The target is a bacterial protein containing a polymerase nucleotidyl transferase domain. The site considered here spans strands, loops and helices, and includes both acidic and hydrophobic side chains.

Target sequence: MRPSEALSMHRARIREIALSHHVSGVRVFGSASRGEDGIDSDLDLLVEPTAQTTLMDIGAIRYELRTLLGIEVDVLTPAGLPLKFRDRVLREAVPL

The binder was a 121-residue nanobody, which started as: QVQLVESGGGLVQAGGSLRLSCAASGFTVSTAIMGWYRQAPGKQRELVAAINSIDKIYYADFVKGRFTISRGNAKNTVYLQMNSLSVEDTAVYYCATRIRRPGSPTSVMYWGQGTQVTVSS

Residues are numbered sequentially along each chain, without an antibody numbering scheme. Nothing was measured in a lab: every structure and outcome was computed. Each variant was compared with the best design so far, called the template.

The first variant combined I33K in the binder's CDR1 with N52Y in CDR2. The starting design had no reliable pose, so the old residues had no assignable contacts. Predicted binding held steady. The variant could not be placed reliably either, and the template stayed.

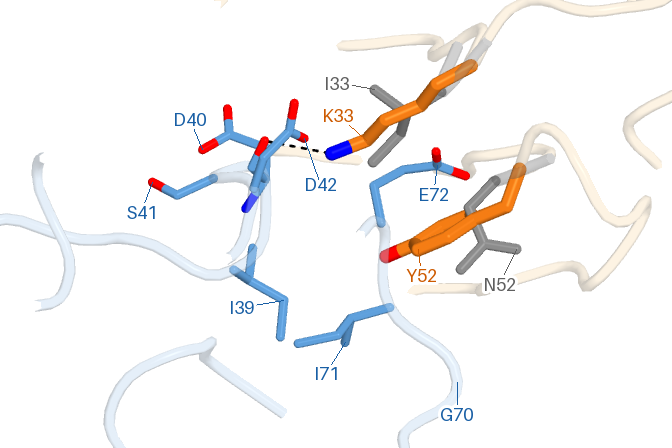
Binder swaps I33K and N52Y are shown near target D40, G70 and E72, with old side chains gray, new ones orange and target residues blue. The close-ups each come from a single predicted structure, whose polar contacts are dashed; the text goes by what most predictions agree on, which may be fewer bonds.

S104R replaced a CDR3 serine whose contacts were likewise unknown. Predicted affinity came out far ahead, and this variant became the template. The binder now had a defined pose, with R104 grazing target P82 and F85. A larger side chain may have helped by reaching this hydrophobic patch, although such light contact hardly explains so large a gain.

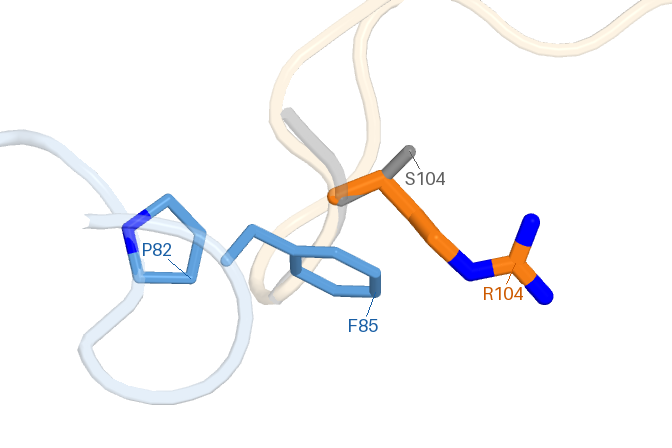
Binder swap S104R is shown beside target P82 and F85.

I33R replaced an isoleucine that rested against target D40. The swap was predicted to be neutral and was not kept. R33 formed a salt bridge with target D42 and lay against E72. Perhaps the cost of stripping water from the charges offset their attraction.

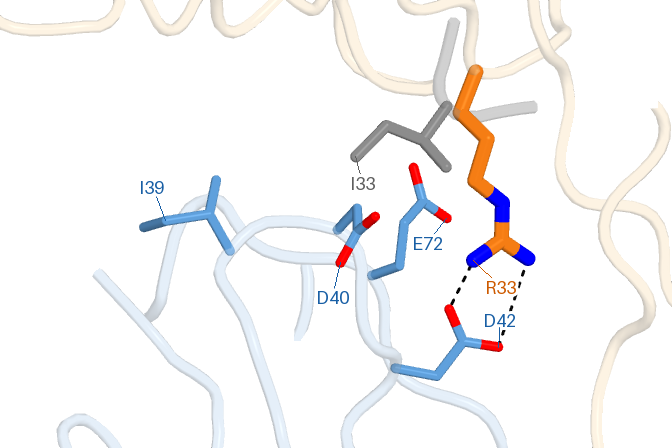
Binder swap I33R is shown with target D40, D42 and E72.

P105L changed a CDR3 proline that sat against target F85. Predicted binding deteriorated sharply, and the swap was dropped. No dependable pose remained. Leucine is also hydrophobic, so proline's compact shape or its restraint of the backbone probably mattered.

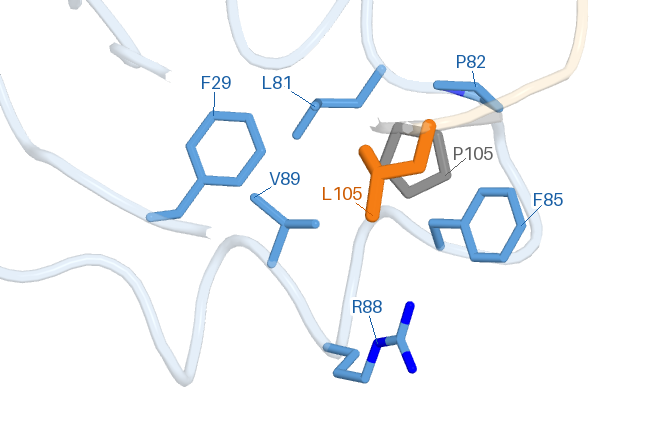
Binder swap P105L is shown near target P82, F85 and V89.

The next variant paired I33R with S53R in CDR2. I33 touched target D40, while S53 hydrogen-bonded to target E72 through both side chain and backbone. Modelled affinity came out behind, and the template stayed. R33 again bridged to target D42, and binder Y37 gained contact with D40. R53 kept the backbone bond and formed a salt bridge with E72, but lay close to the target's positive R66. Since I33R alone was neutral, S53R was the likely cause, perhaps through that repulsion.

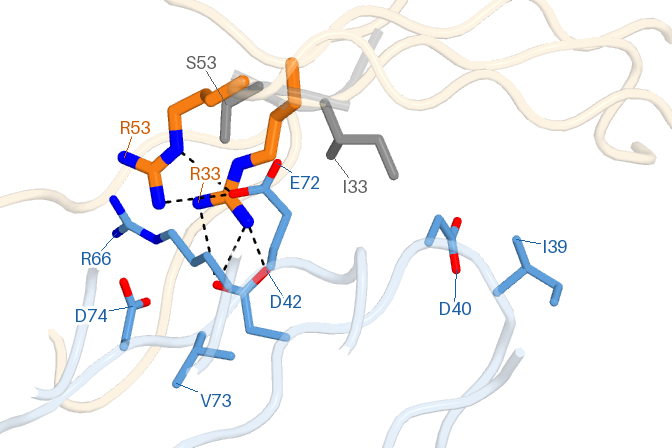
Binder swaps I33R and S53R are shown with target D42, R66 and E72.

M109R replaced a CDR3 methionine that only brushed target D40. It was predicted to benefit binding and joined the template. R109 made a salt bridge with D40, and binder I33 gained contact with target E72. Giving the aspartate a charged partner plausibly explains the gain.

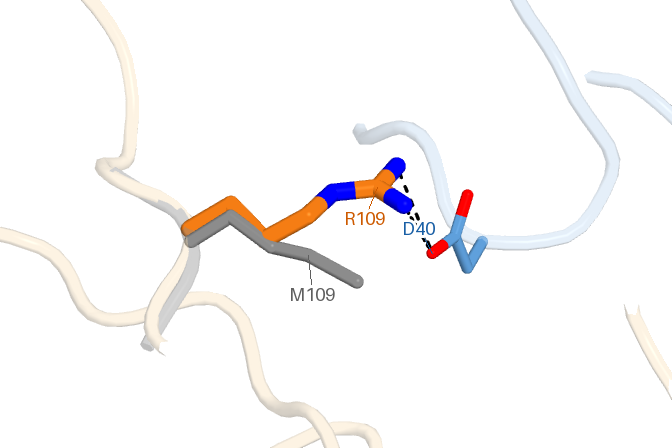
Binder swap M109R is shown beside target D40.

Y58I changed a CDR2 tyrosine that leaned on target I39. Computed binding deteriorated greatly, so the tyrosine stayed. I58 still touched I39, and binder R98 gained contact with target S41. The contacts do not explain the loss, though a broad ring may cover I39 better than a branched side chain.

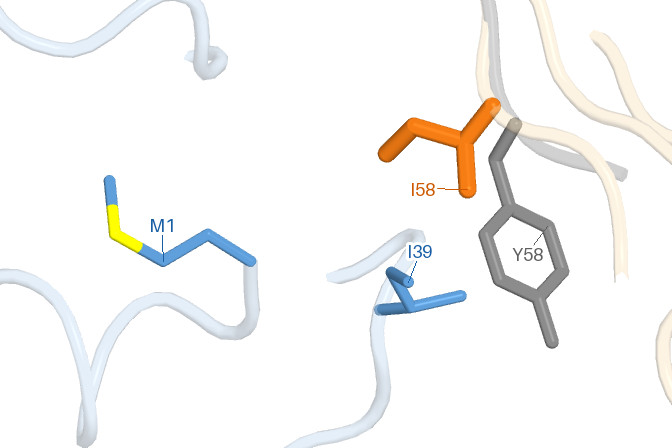
Binder swap Y58I is shown with target M1 and I39.

P105Y replaced the proline, which in this template touched target F85 and V89. Predicted affinity came out far behind, and the swap was discarded. Y105 kept both contacts, reached target R88 and hydrogen-bonded to E92. Elsewhere, binder I54 met target R66 and binder R100 met target D74, but binder T106 lost target F29. As with leucine, removing proline may have disturbed the loop, at a cost the added contacts could not repay.

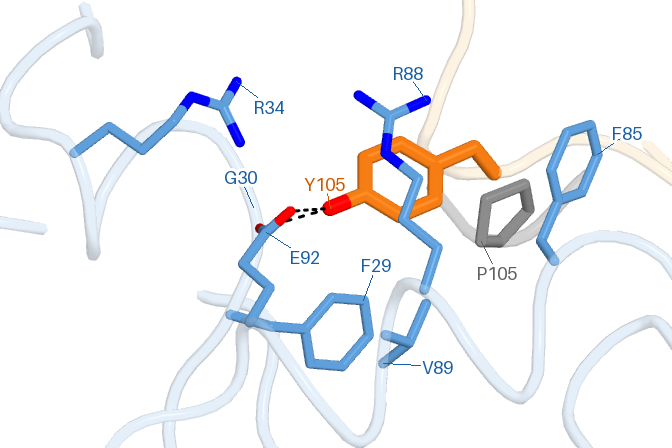
Binder swap P105Y is shown among target F29, F85, R88, V89 and E92.

K56Y exchanged a CDR2 lysine lying against target G70. It was predicted to be detrimental to binding and was left out. Y56 still met G70, and binder I54 gained contact with target R66, so the contacts offer no clear reason.

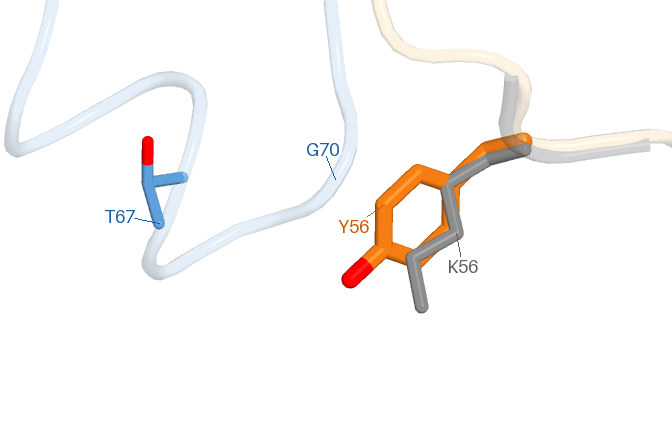
Binder swap K56Y is shown near target T67 and G70.

I33G removed the side chain that now touched target D40 and E72. Modelled binding deteriorated, and isoleucine was retained. Glycine only skimmed E72, suggesting that some bulk was needed to fill this space. Extra backbone flexibility may also have contributed.

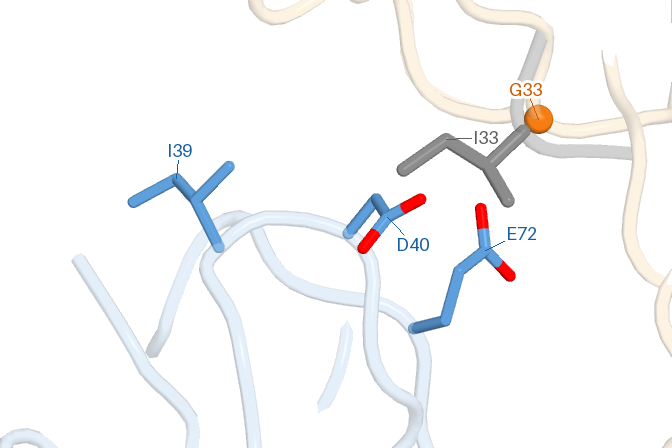
Binder swap I33G is shown with target I39, D40 and E72.

N52K and K56Q were made together. N52 hydrogen-bonded to the backbone of target G70 and touched E72, while K56 rested on G70. Computed affinity fell far behind the template's, and neither swap was kept. The variant had no trustworthy pose. Losing asparagine's short-range hydrogen bond is a plausible cause, but the two effects cannot be separated.

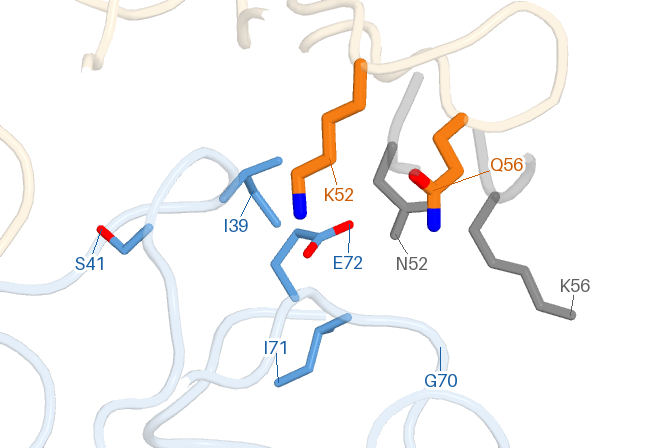
Binder swaps N52K and K56Q are shown near target G70, I71 and E72.

Another variant joined N52Q with P105N, altering both the asparagine bonded to target G70 and the proline on target F85 and V89. The pair was predicted to be highly detrimental and was set aside. Again the binder could not be placed with confidence. The earlier proline swaps cast suspicion on P105N, though glutamine's extra length may also have hurt.

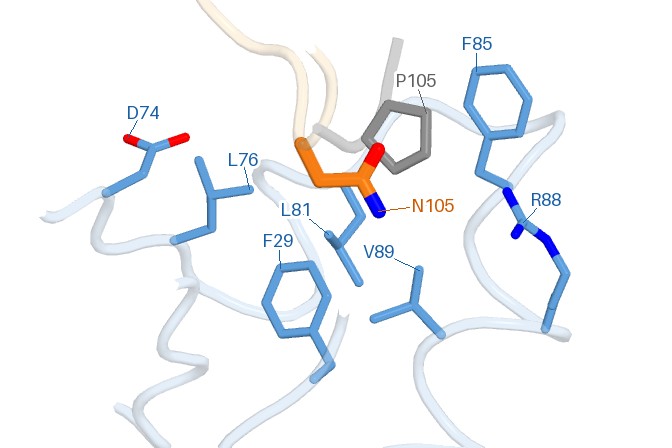
Binder swap P105N is shown near target F29, F85 and V89.

I33L and Y58R changed the isoleucine on target D40 and E72 and the tyrosine on target I39. Predicted binding deteriorated steeply, leaving the template unchanged. No reliable pose emerged. The result fits a need for the ring at position 58, but I33L was never tested alone.

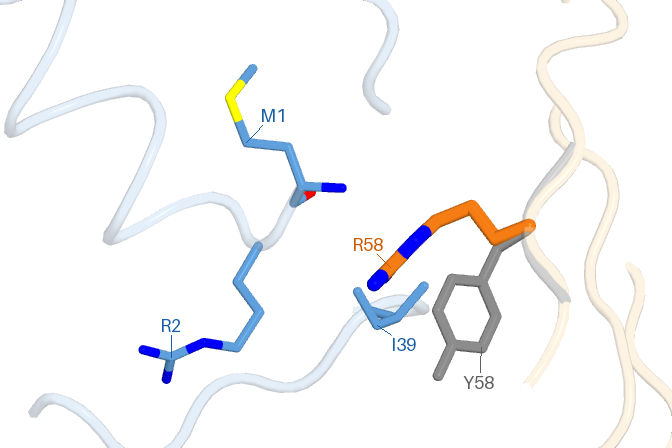
Binder swap Y58R, laid onto the template's pose, is shown with target M1, R2 and I39.

I54L in CDR2 came with I99V in CDR3. I54 touched target G70, whereas I99 had no consistent target contact. Predicted affinity came out ahead, and both swaps entered the template. L54 lay against target R66, G70 and I71, while V99 still lacked a steady partner. Binder S53 gained a hydrogen bond to target R66 and binder R104 settled onto target F85, though binder I33 lost target E72. Leucine's shape may have fitted better, but an indirect effect of valine on CDR3 cannot be excluded.

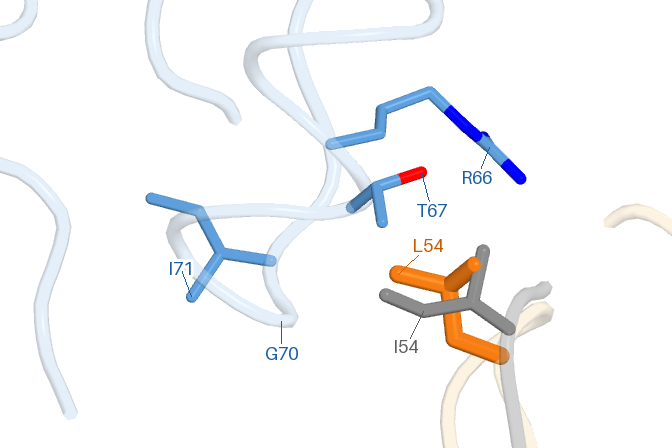
Binder swap I54L is shown with target R66, G70 and I71.

S53E replaced the serine that now hydrogen-bonded to both R66 and E72 of the target. It was predicted to be strongly detrimental and was rejected. The pose became uncertain. Glutamate was probably repelled by E72, much as arginine may have been by R66. A small neutral hydroxyl can serve both oppositely charged neighbours.

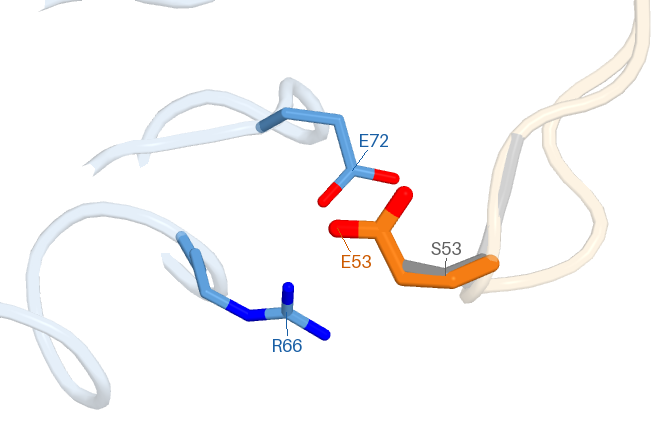
Binder swap S53E, laid onto the template's pose, is shown with target R66 and E72.

I33W and R109A changed two partners of target D40, one resting against it and one forming a salt bridge. Modelled binding deteriorated markedly, and the template stayed. W33 touched target D40 and E72, but A109 made no stable contact. Binder R98 gained a salt bridge with target D42, while binder R104 and P105 lost target F85 and V89, respectively. Removing the R109 bridge probably hurt, and the bulky tryptophan may also have shifted the binder.

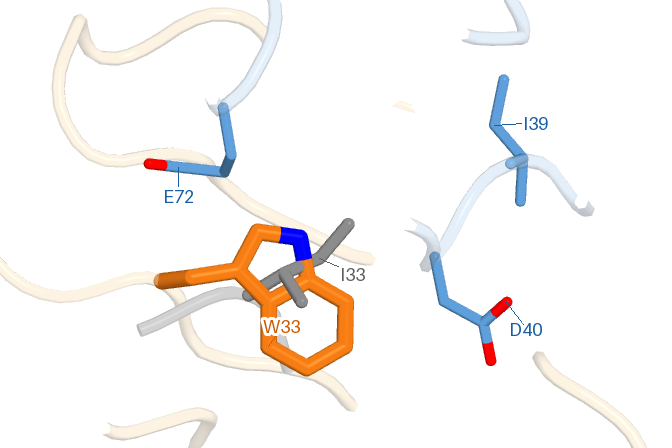
Binder swap I33W is shown with target I39, D40 and E72.

R104Y replaced the arginine lying on target F85. Predicted affinity came out even, so arginine stayed. Y104 also lay on F85, suggesting that this position needed reach and contact surface more than charge.

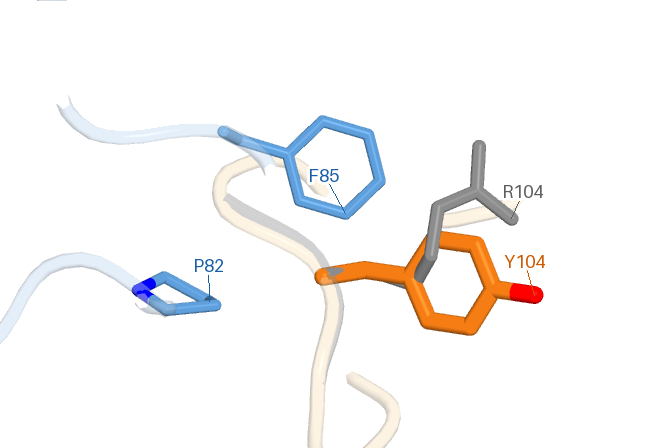
Binder swap R104Y is shown beside target P82 and F85.

The best design overall carried I54L, I99V, S104R and M109R. It had a confidently modelled interface and was predicted to bind far better than the start.

Final sequence: QVQLVESGGGLVQAGGSLRLSCAASGFTVSTAIMGWYRQAPGKQRELVAAINSLDKIYYADFVKGRFTISRGNAKNTVYLQMNSLSVEDTAVYYCATRVRRPGRPTSVRYWGQGTQVTVSS

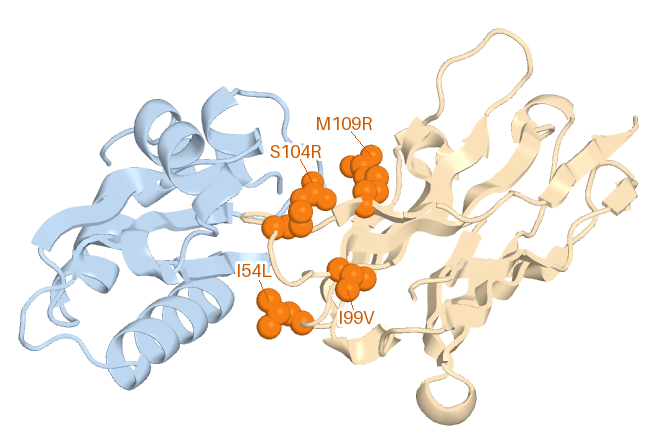
The final complex is shown with the target pale blue, the binder pale orange and the side chains that differ from the start as orange spheres.

Against the target's acidic residues, the predictions favored well-placed arginines supported by hydrogen bonds. Binder R109 paired with target D40, which also bonded to binder Y37 and R98. Binder R100 bridged to target D42 and D74, and binder S107 bonded to D42. Of these binder positions, only 109 was varied. Nearby, isoleucine sufficed at 33, where arginine added nothing.

At the target's hydrophobic patch of P82, F85 and V89, the predictions favored proline at binder position 105 and a large side chain, arginine or tyrosine, at 104. In CDR2 they favored a small neutral serine at 53, lysine over tyrosine at 56, and tyrosine at 58 against target I39. Asparagine at 52 and leucine at 54, both beside target G70, were supported only by paired swaps. The changes to avoid, by these predictions, were replacing the binder's P105, putting a charge at 53, removing the ring at 58, shrinking 33 to glycine and giving up the salt bridge at 109.